The target was RNA polymerase subunit sigma-24 from Pedobacter.

Target sequence: MSPKPLPDEEKILSRISAGDQSAFKLVYDHYQQMVFSRALYLLKSESHAEEVLQDVMLKLWLSASNLKENSNLAAFLTTLTRNRSFQLLRRKVLESKAEVEMGKQWKEYHNETEENILLSDVRKKLHDGVNSLPPQQKLVYELCRNQGYKYEQAADIMNLSVETVKAYMKLALRFLRAYLKNNTDAVIIAIIFKLL

Starting minibinder sequence: DDDDDSLDNFFTGEPLDDDRGLIADIAWLLFGDDDDDDDDESLEGQIDSLIESILDYLDEKFGLTPEDRDFFESELRRFFEDLAQ

Structure prediction before any mutation:
Amino acid sequence: MSPKPLPDEEKILSRISAGDQSAFKLVYDHYQQMVFSRALYLLKSESHAEEVLQDVMLKLWLSASNLKENSNLAAFLTTLTRNRSFQLLRRKVLESKAEVEMGKQWKEYHNETEENILLSDVRKKLHDGVNSLPPQQKLVYELCRNQGYKYEQAADIMNLSVETVKAYMKLALRFLRAYLKNNTDAVIIAIIFKLL
Amino acid sequence: DDDDDSLDNFFTGEPLDDDRGLIADIAWLLFGDDDDDDDDESLEGQIDSLIESILDYLDEKFGLTPEDRDFFESELRRFFEDLAQ
């Protein structure tokens, strides 16, 4: 829940860009609880929420001269809070994964992105799930998903009706969904990483 | 039935070779199918349902303000509609 804007926020922002620490303190005191509470909801950690608060307010201080004269300060701070909180959430997820891999004799450092590490695990799980499918379901999935055949083409290749191919695909998708159920958090975090 | 090609397009149409395609495939697997593909929903309607399920999950896990929910809805729609082309 955003607090109401300060009186004359445009002038307060101009004072901040000129180095006026009193103006900055007004904004800090007015918005700090909004920023902290938002970060705490996302991160479930008081220490990380305090880190977000400090980073957001520092960014405001350093960027005040670049804000447009009609900027909505609450919206700007909300955006910074969300973006920084998701960056820390991404790191938290990757650190948890690295701890598991280190217990399994993890050894090699590469210039891979954090997203590549997360996606590699999801990709392996999907591959294992597909290999666990009954043979006809696996073949339908591979023809249509991996090789791009339409259902009619797969039906011709397999000497089945289109209805049977569609039924096999539905069964395959239901199996794969159940197989991946324990990876929902990893997939959602990967989506967030690609959006941000 | 041309109006209900959305799931077919993601799983039977053009292959998705990059990380975006993998993410979309898994998202559809996890959040996209409680309907029988009743053929009554358009691609846009199926994308709407997918996005709502993802937003509900994000809200449950992280707590979204209405503004955050609107932001993610817009970005998710862009993501899935770009892939559907």
């Amino acid at each position: 829940m955003s607090p109401k804007p300060l009186p004359d926020e445009e002038k307060i922002l101009s004072r901040i860009s000129a180095g006026d620490q009193s103006a900055f303190k007004l904004v800090y005191d007015h918005y700090q609880q909004m920023v902290f509470s938002r970060a705490l909801y996302l991160l479930k950690s008081e220490s990380h929420a305090e880190e977000v608060l400090q980073d957001v307010m520092l960014k405001l201080w350093l960027s005040a001269s670049n804000l447009k004269e009609n900027s909505n300060l609450a919206a700007f701070l909300t955006t910074l809070t969300r973006n920084r909180s998701f960056q820390l959430l991404r790191r938290k997820v990757l650190e948890s994964k690295a701890e598991v891999e280190m217990g399994k004799q993890w050894k090699e450092y590469h210039n891979e992105t954090e997203e590549n590490i997360l996606l590699s695990d999801v990709r392996k799980k999907l591959h294992d799930g597909v290999n666990s499918l009954p043979p006809q379901q696996k073949l339908v999935y591979e023809l249509c998903r991996n090789q791009g055949y339409k259902y009619e083409q797969a039906a011709d290749i397999m000497n089945l009706s289109v209805e049977t191919v569609k039924a096999y695909m539905k069964l395959a998708l239901r199996f794969l969904r159940a197989y991946l159920k324990n990876n929902t958090d990893a997939v959602i975090i990967a989506i967030i990483f690609k959006l941000l | 039935d041309d109006d209900d090609d959305s799931l077919d397009n993601f799983f039977t149409g053009e292959p998705l070779d990059d990380d975006r395609g993998l993410i979309a495939d898994i998202a559809w697997l996890l959040f996209g199918d409680d309907d029988d593909d009743d053929d009554d929903e358009s691609l846009e309607g199926q994308i709407d349902s997918l996005i709502e399920s993802i937003l509900d999950y994000l809200d449950e896990k992280f707590g979204l303000t209405p503004e955050d929910r609107d932001f993610f809805e817009s970005e998710l729609r862009r993501f899935f509609e770009d892939l559907a082309q």

All structures described here were modelled, and each reported effect on binding was computed rather than measured.

The first variant combined L22W in binder helix 2 with L58M in helix 3, and came out ahead of the starting design in the prediction. L22 had rested against target R123, and the larger tryptophan also reached L126, plausibly burying more nonpolar surface. M58 kept the leucine's contact with target I192 but gave up I188. The binder also repositioned, so the gain could not be assigned to either mutation. This variant became the parent, the design on which further mutations were made.

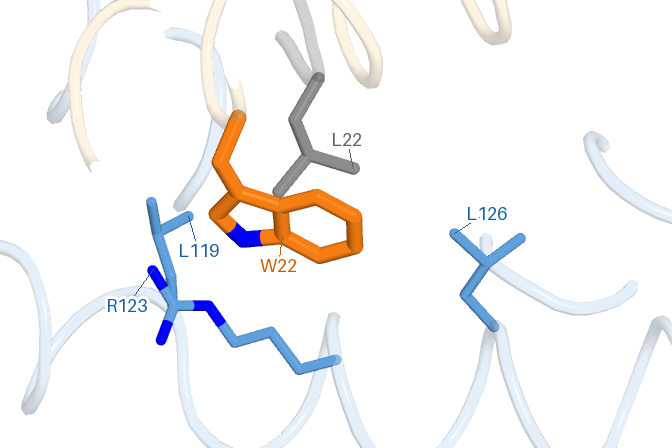
L22W near target L119, R123 and L126, with the old side chain in gray, the new one in orange and target residues in blue. Here and below, any dashes link polar atoms that lie close in one sampled model; a bond that most other predictions lack is treated as absent in the text.

G32D, in the loop after binder helix 2, was expected to give a weaker binder than the parent. The backbone hydrogen bond to target R177 survived, but the aspartate formed no salt bridge with that arginine. The binder moved, and its D68 lost salt bridges to target R38 and R82, so the cost may have arisen away from the mutation. G32 was retained.

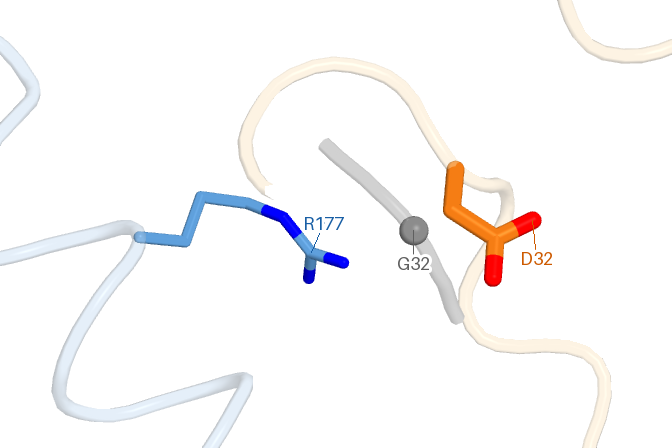
G32D beside target R177.

With F31T in helix 2, the prediction put the variant far behind the parent. Binder F31 had lain against target T184 and I188, and with threonine there the complex could no longer be modelled reliably. A short, polar side chain presumably could not cover the surface that the ring had buried, and its β-branching is less suited to a helix.

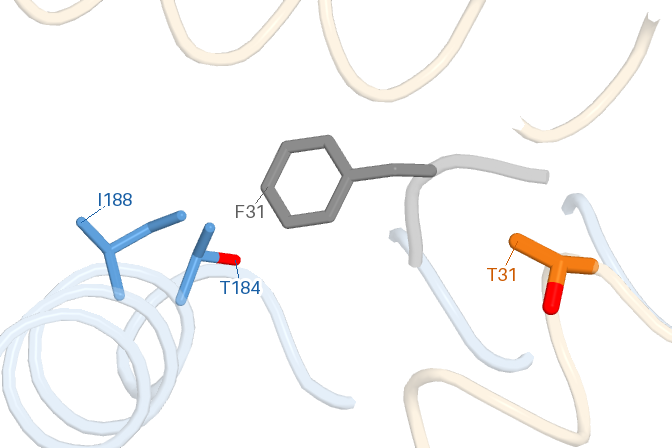
F31T, superimposed on the parent's pose, with target T184 and I188.

L29Q, also in helix 2, was expected to bind much more weakly and was likewise discarded. The binder's leucine had contacted target L173 and L176 while its backbone hydrogen-bonded to R177. No dependable binding mode emerged for the variant. Glutamine is similar in size to leucine, which suggested that the difficulty lay in placing a polar amide among hydrophobic side chains.

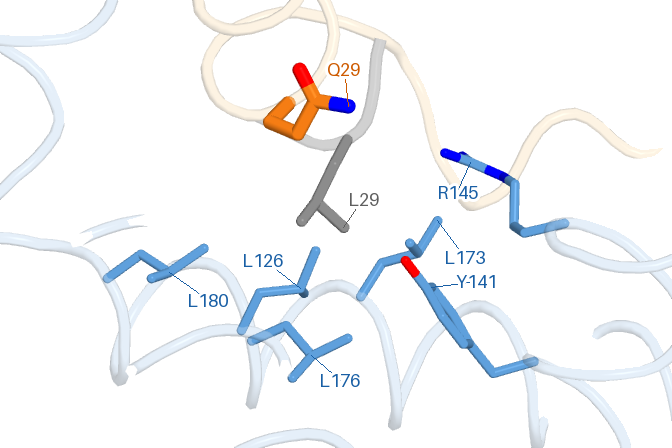
L29Q, superimposed on the parent's pose, among target residues including L173, L176 and L180.

The pair W22L and A27R came out far behind in the prediction. In the parent, binder W22 covered target R123 and L126, and A27 grazed I191; the variant's placement was too uncertain to interpret. Leucine at position 22 had supported an interface in the starting design, so a long, charged arginine beside I191 was the likelier cause, although it was never tested alone.

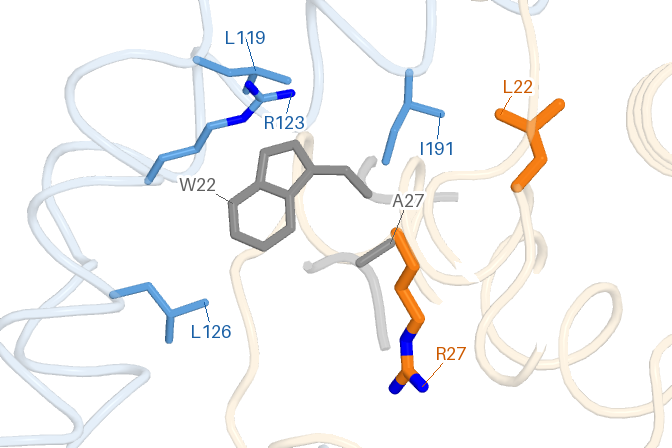
W22L and A27R, superimposed on the parent's pose, with target L119, R123, L126 and I191.

L29E was expected to be a far weaker binder than the parent. As with glutamine, no trustworthy complex replaced the one in which binder L29 met target L173 and L176. Burying a carboxylate among leucines would mean stripping away its water with little in return, and the nearby target R177 apparently did not compensate.

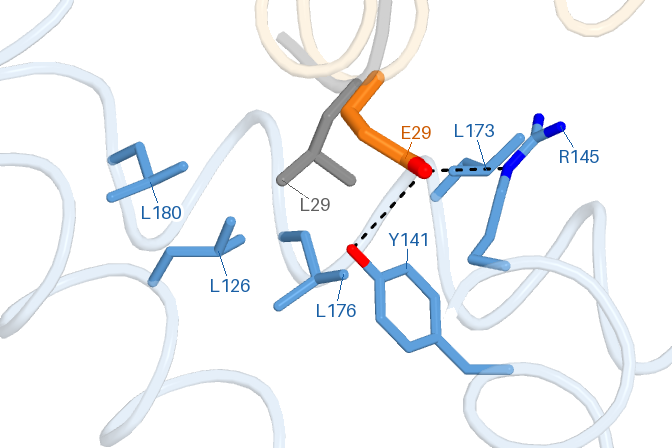
L29E among target residues including L126, L173, L176 and L180.

D25Y in helix 2, together with T65S in the loop before helix 4, came out ahead in the prediction. Binder D25 had paired with target R145 in the starting design but had no consistent partner in the parent. Y25 lay against target L126 and R145 and hydrogen-bonded to Y141, using both its ring and its hydroxyl. S65 met target Y41, whereas T65 had only brushed R38. As the binder resettled, its E14 engaged target R145 and N146, and its W28 reached L173. The tyrosine offered an attractive explanation, but neither mutation was isolated, and both were carried forward.

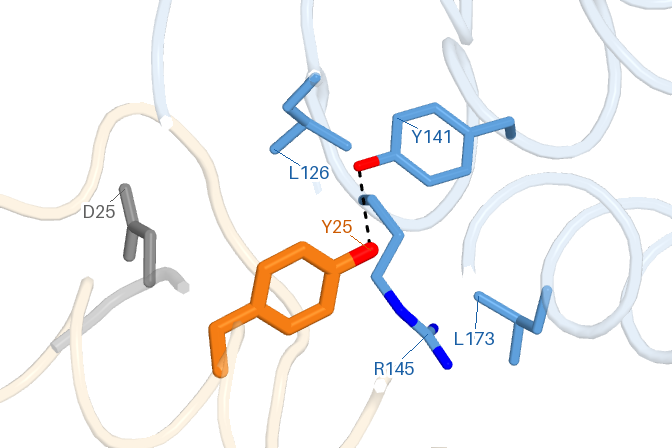
D25Y with target L126, Y141, R145 and L173.

Combining D19V with L29E, both in helix 2, left the variant far behind the new parent in the prediction. Binder D19 had contacted target L119 and formed a salt bridge with K194, while L29 now leaned on L126. The variant could not be placed with any certainty. L29E alone had done the same to the previous parent, so little could be learned about valine at position 19.

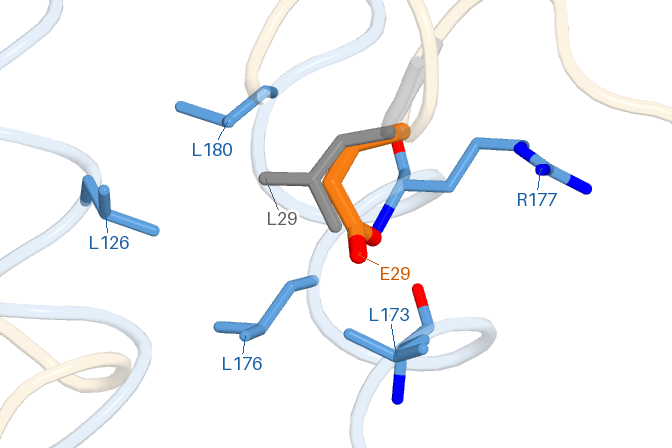
L29E, superimposed on the parent's pose, with target L126, L173, L176, R177 and L180.

E67F, in binder helix 4, was expected to weaken binding and was not kept. E67 had sat at the fringe of the interface, near target M1, R38 and R82, and the phenylalanine found no lasting partner. Elsewhere, binder F62 lost target L89 while F71 gained V93 and L94. Removing a negative charge near the arginines may have mattered, but the contacts gave no clear explanation.

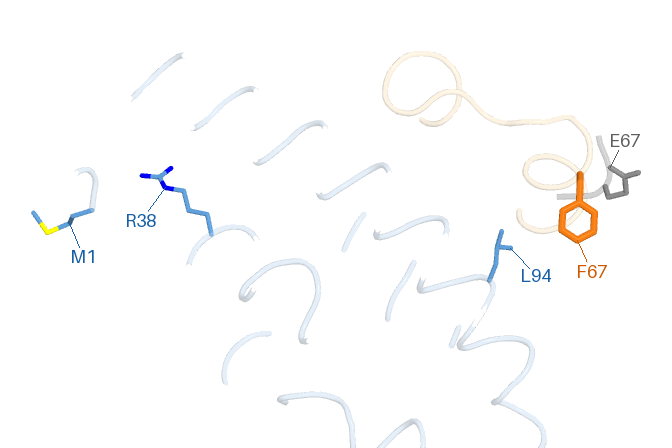
E67F with target M1, R38 and L94.

The variant carrying F11W in helix 1 and F71Y in helix 4 came out about level with the parent in the prediction. Binder position 11 only skimmed target R145 with either ring, so the extra bulk went unused. Y71 kept the contact with target R82 but lost L196. The pair appeared to be tolerated, and the parent stayed unchanged.

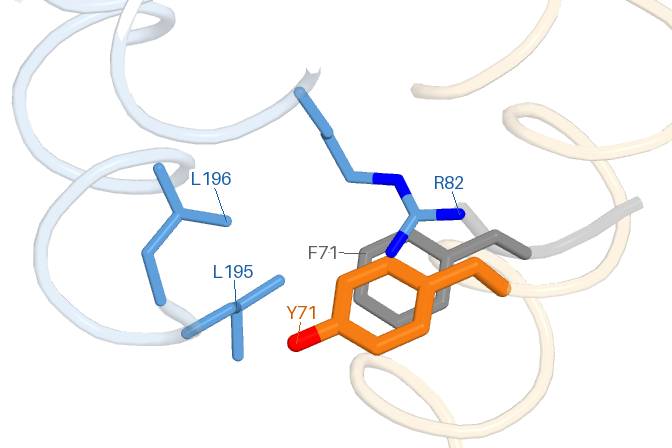
F71Y with target R82, L195 and L196.

G32A with F71L was also expected to bind about as well as the parent, and was not adopted. Binder A32 lost the backbone hydrogen bond to target R177, and L71 exchanged R82 and L196 for L42. In the rearranged complex, binder I23 and A27 reached target L195, while the salt bridge from binder D19 to K194 disappeared. Gains and losses may have cancelled.

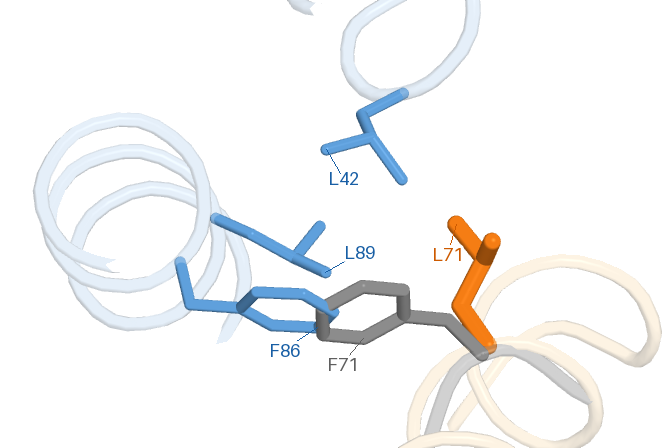
F71L with target L42, F86 and L89, the parent being superimposed on the variant's pose.

W22F, on its own, was expected to make a stronger binder. The phenylalanine preserved the tryptophan's contacts with target R123 and L126 and added V122, suggesting that the smaller ring fitted more closely against this target helix. The backbones of binder L16 and D17 also gained hydrogen bonds to R123, and binder L29 regained L176, although binder E14 lost its hold on R145 and N146. This variant became the parent.

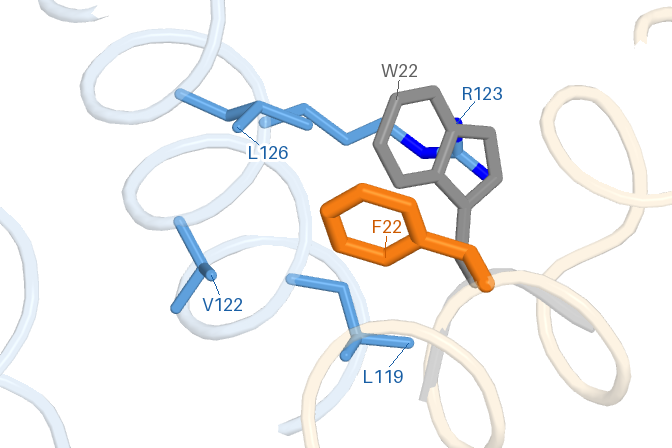
W22F with target L119, V122, R123 and L126.

L29E paired with G32E came out far behind in the prediction. This time a complex was modelled, with the binder displaced. Its E29 retained the backbone hydrogen bond to target R177 but no longer contacted L173 or L176, and its W28 also left L173. Binder E32 lost the glycine's hydrogen bond and formed no salt bridge. The result agreed with a need for nonpolar contact at position 29, though G32E may have contributed.

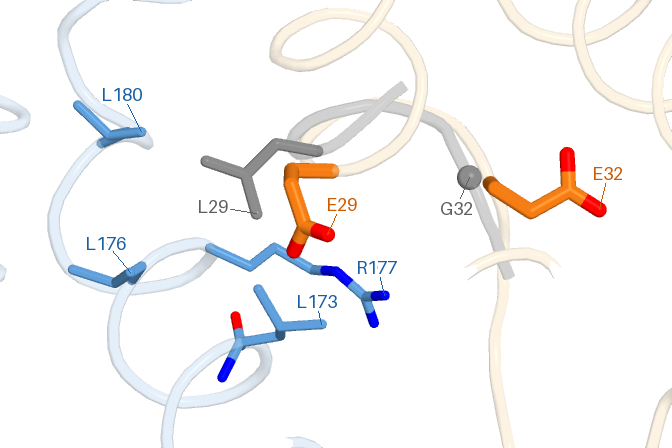
L29E and G32E with target L173, L176, R177 and L180.

The triple mutant L30Y, M58E and F79Y, spanning helices 2, 3 and 4, was expected to be a weaker binder than the parent. Binder Y30 kept target T184 but traded L180 and V187 for K181 and I188. E58 abandoned target I188 and I192 for a salt bridge to R82 and a contact with F193, and Y79 largely withdrew from L195. The binder shifted as well. Each mutation added polarity at a hydrophobic contact, which the salt bridge seemingly did not offset, but their individual effects were unresolved.

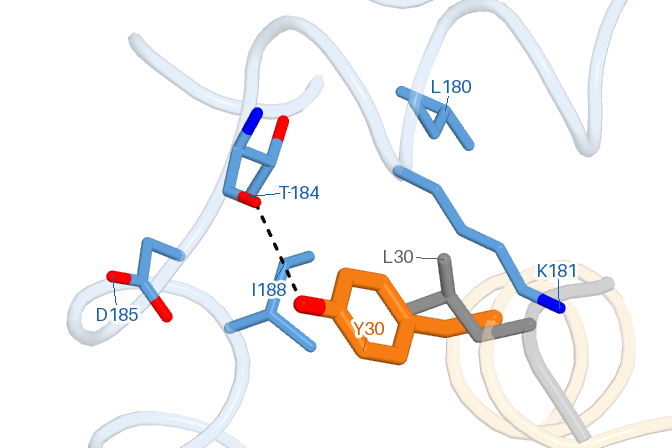
L30Y with target L180, K181, T184 and I188, the parent being superimposed on the variant's pose.

D8E and T12V in helix 1, along with I51V in helix 3, came out ahead in the prediction and were carried forward. Binder E8 hydrogen-bonded to target Y151, replacing the aspartate's salt bridge to R145. V12 settled against target C144 and Y151, whereas T12 had touched G148; exchanging a hydroxyl for a methyl may suit that fairly nonpolar patch. Binder position 51 had no persistent target contact before or after. The helix 1 changes were therefore the more direct explanation, though none of the three was tested separately.

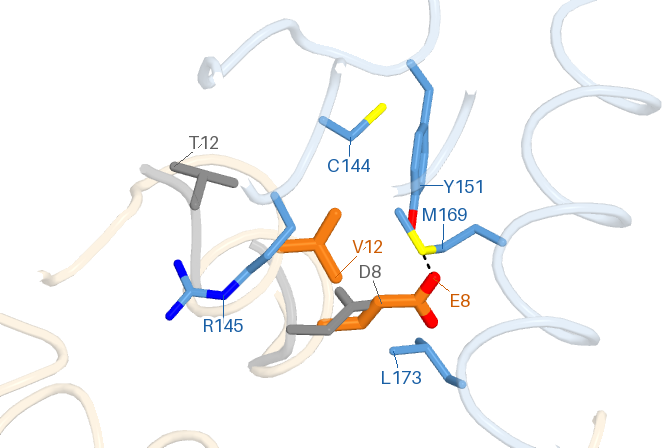
T12V and D8E with target C144, R145 and Y151, the parent being superimposed on the variant's pose.

D19N, L30P and E67W together fell behind the parent in the prediction. Binder N19 removed a like-charge approach to target E115, but reduced the salt bridge with R123 to a hydrogen bond. W67 rested against target R38. P30 lost the leucine's contacts with target L180 and V187 and its backbone hydrogen bond to R177, and neighbouring binder L29 lost L173 and L176. Proline distorts helices and was the most plausible cause, although its effect was not isolated.

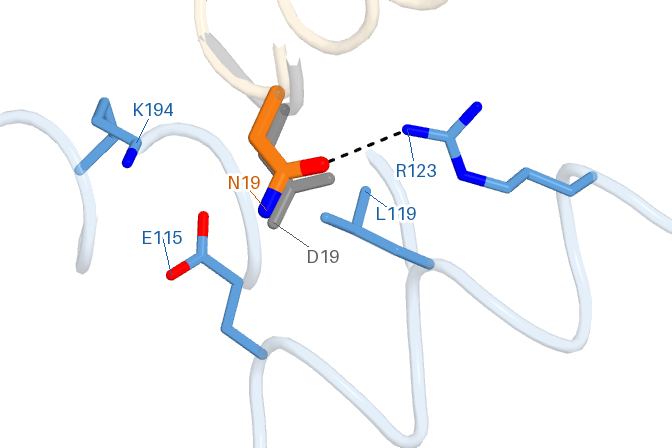
D19N with target E115, L119, R123 and K194.

The best design overall was thus the variant that introduced D8E, T12V and I51V, and it also carried L22F, D25Y, L58M and T65S relative to the start. Its interface was modelled with confidence, and it was expected to be a much stronger binder than the starting design.

Final sequence: DDDDDSLENFFVGEPLDDDRGFIAYIAWLLFGDDDDDDDDESLEGQIDSLVESILDYMDEKFGLSPEDRDFFESELRRFFEDLAQ

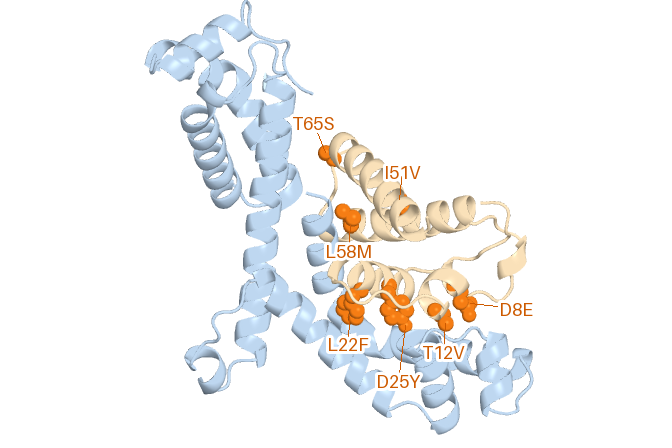
The final complex, with the target in pale blue, the binder in pale orange and side chains that differ from the start as orange spheres.

The predictions favored a largely hydrophobic binder helix 2 as the centre of the interface. Binder L29 against target L173 and L176, and F31 against T184 and I188, were the clearest requirements, since single polar replacements at either carried a large predicted cost. Phenylalanine was preferred to tryptophan at position 22, beside target V122, R123 and L126. Binder I23, I26 and L30 extended the nonpolar face, and Y25 added a ring against target R145 and a hydrogen bond to Y141.

Around this centre, the favored design placed binder E8 and V12 at target Y151, M58 and F62 at I188, and F72, L76 and F79 at L195. Acidic binder residues paired with target charges: D19 with R123, D34 with R177, D36 with K170 and D68 with R82. Positions 11 and 71 appeared more permissive. The predictions argued against polar residues at 29 or 31, aspartate at 32 and phenylalanine at 67 and, less certainly because they came in combination, against arginine at 27, proline or tyrosine at 30 and glutamate at 58.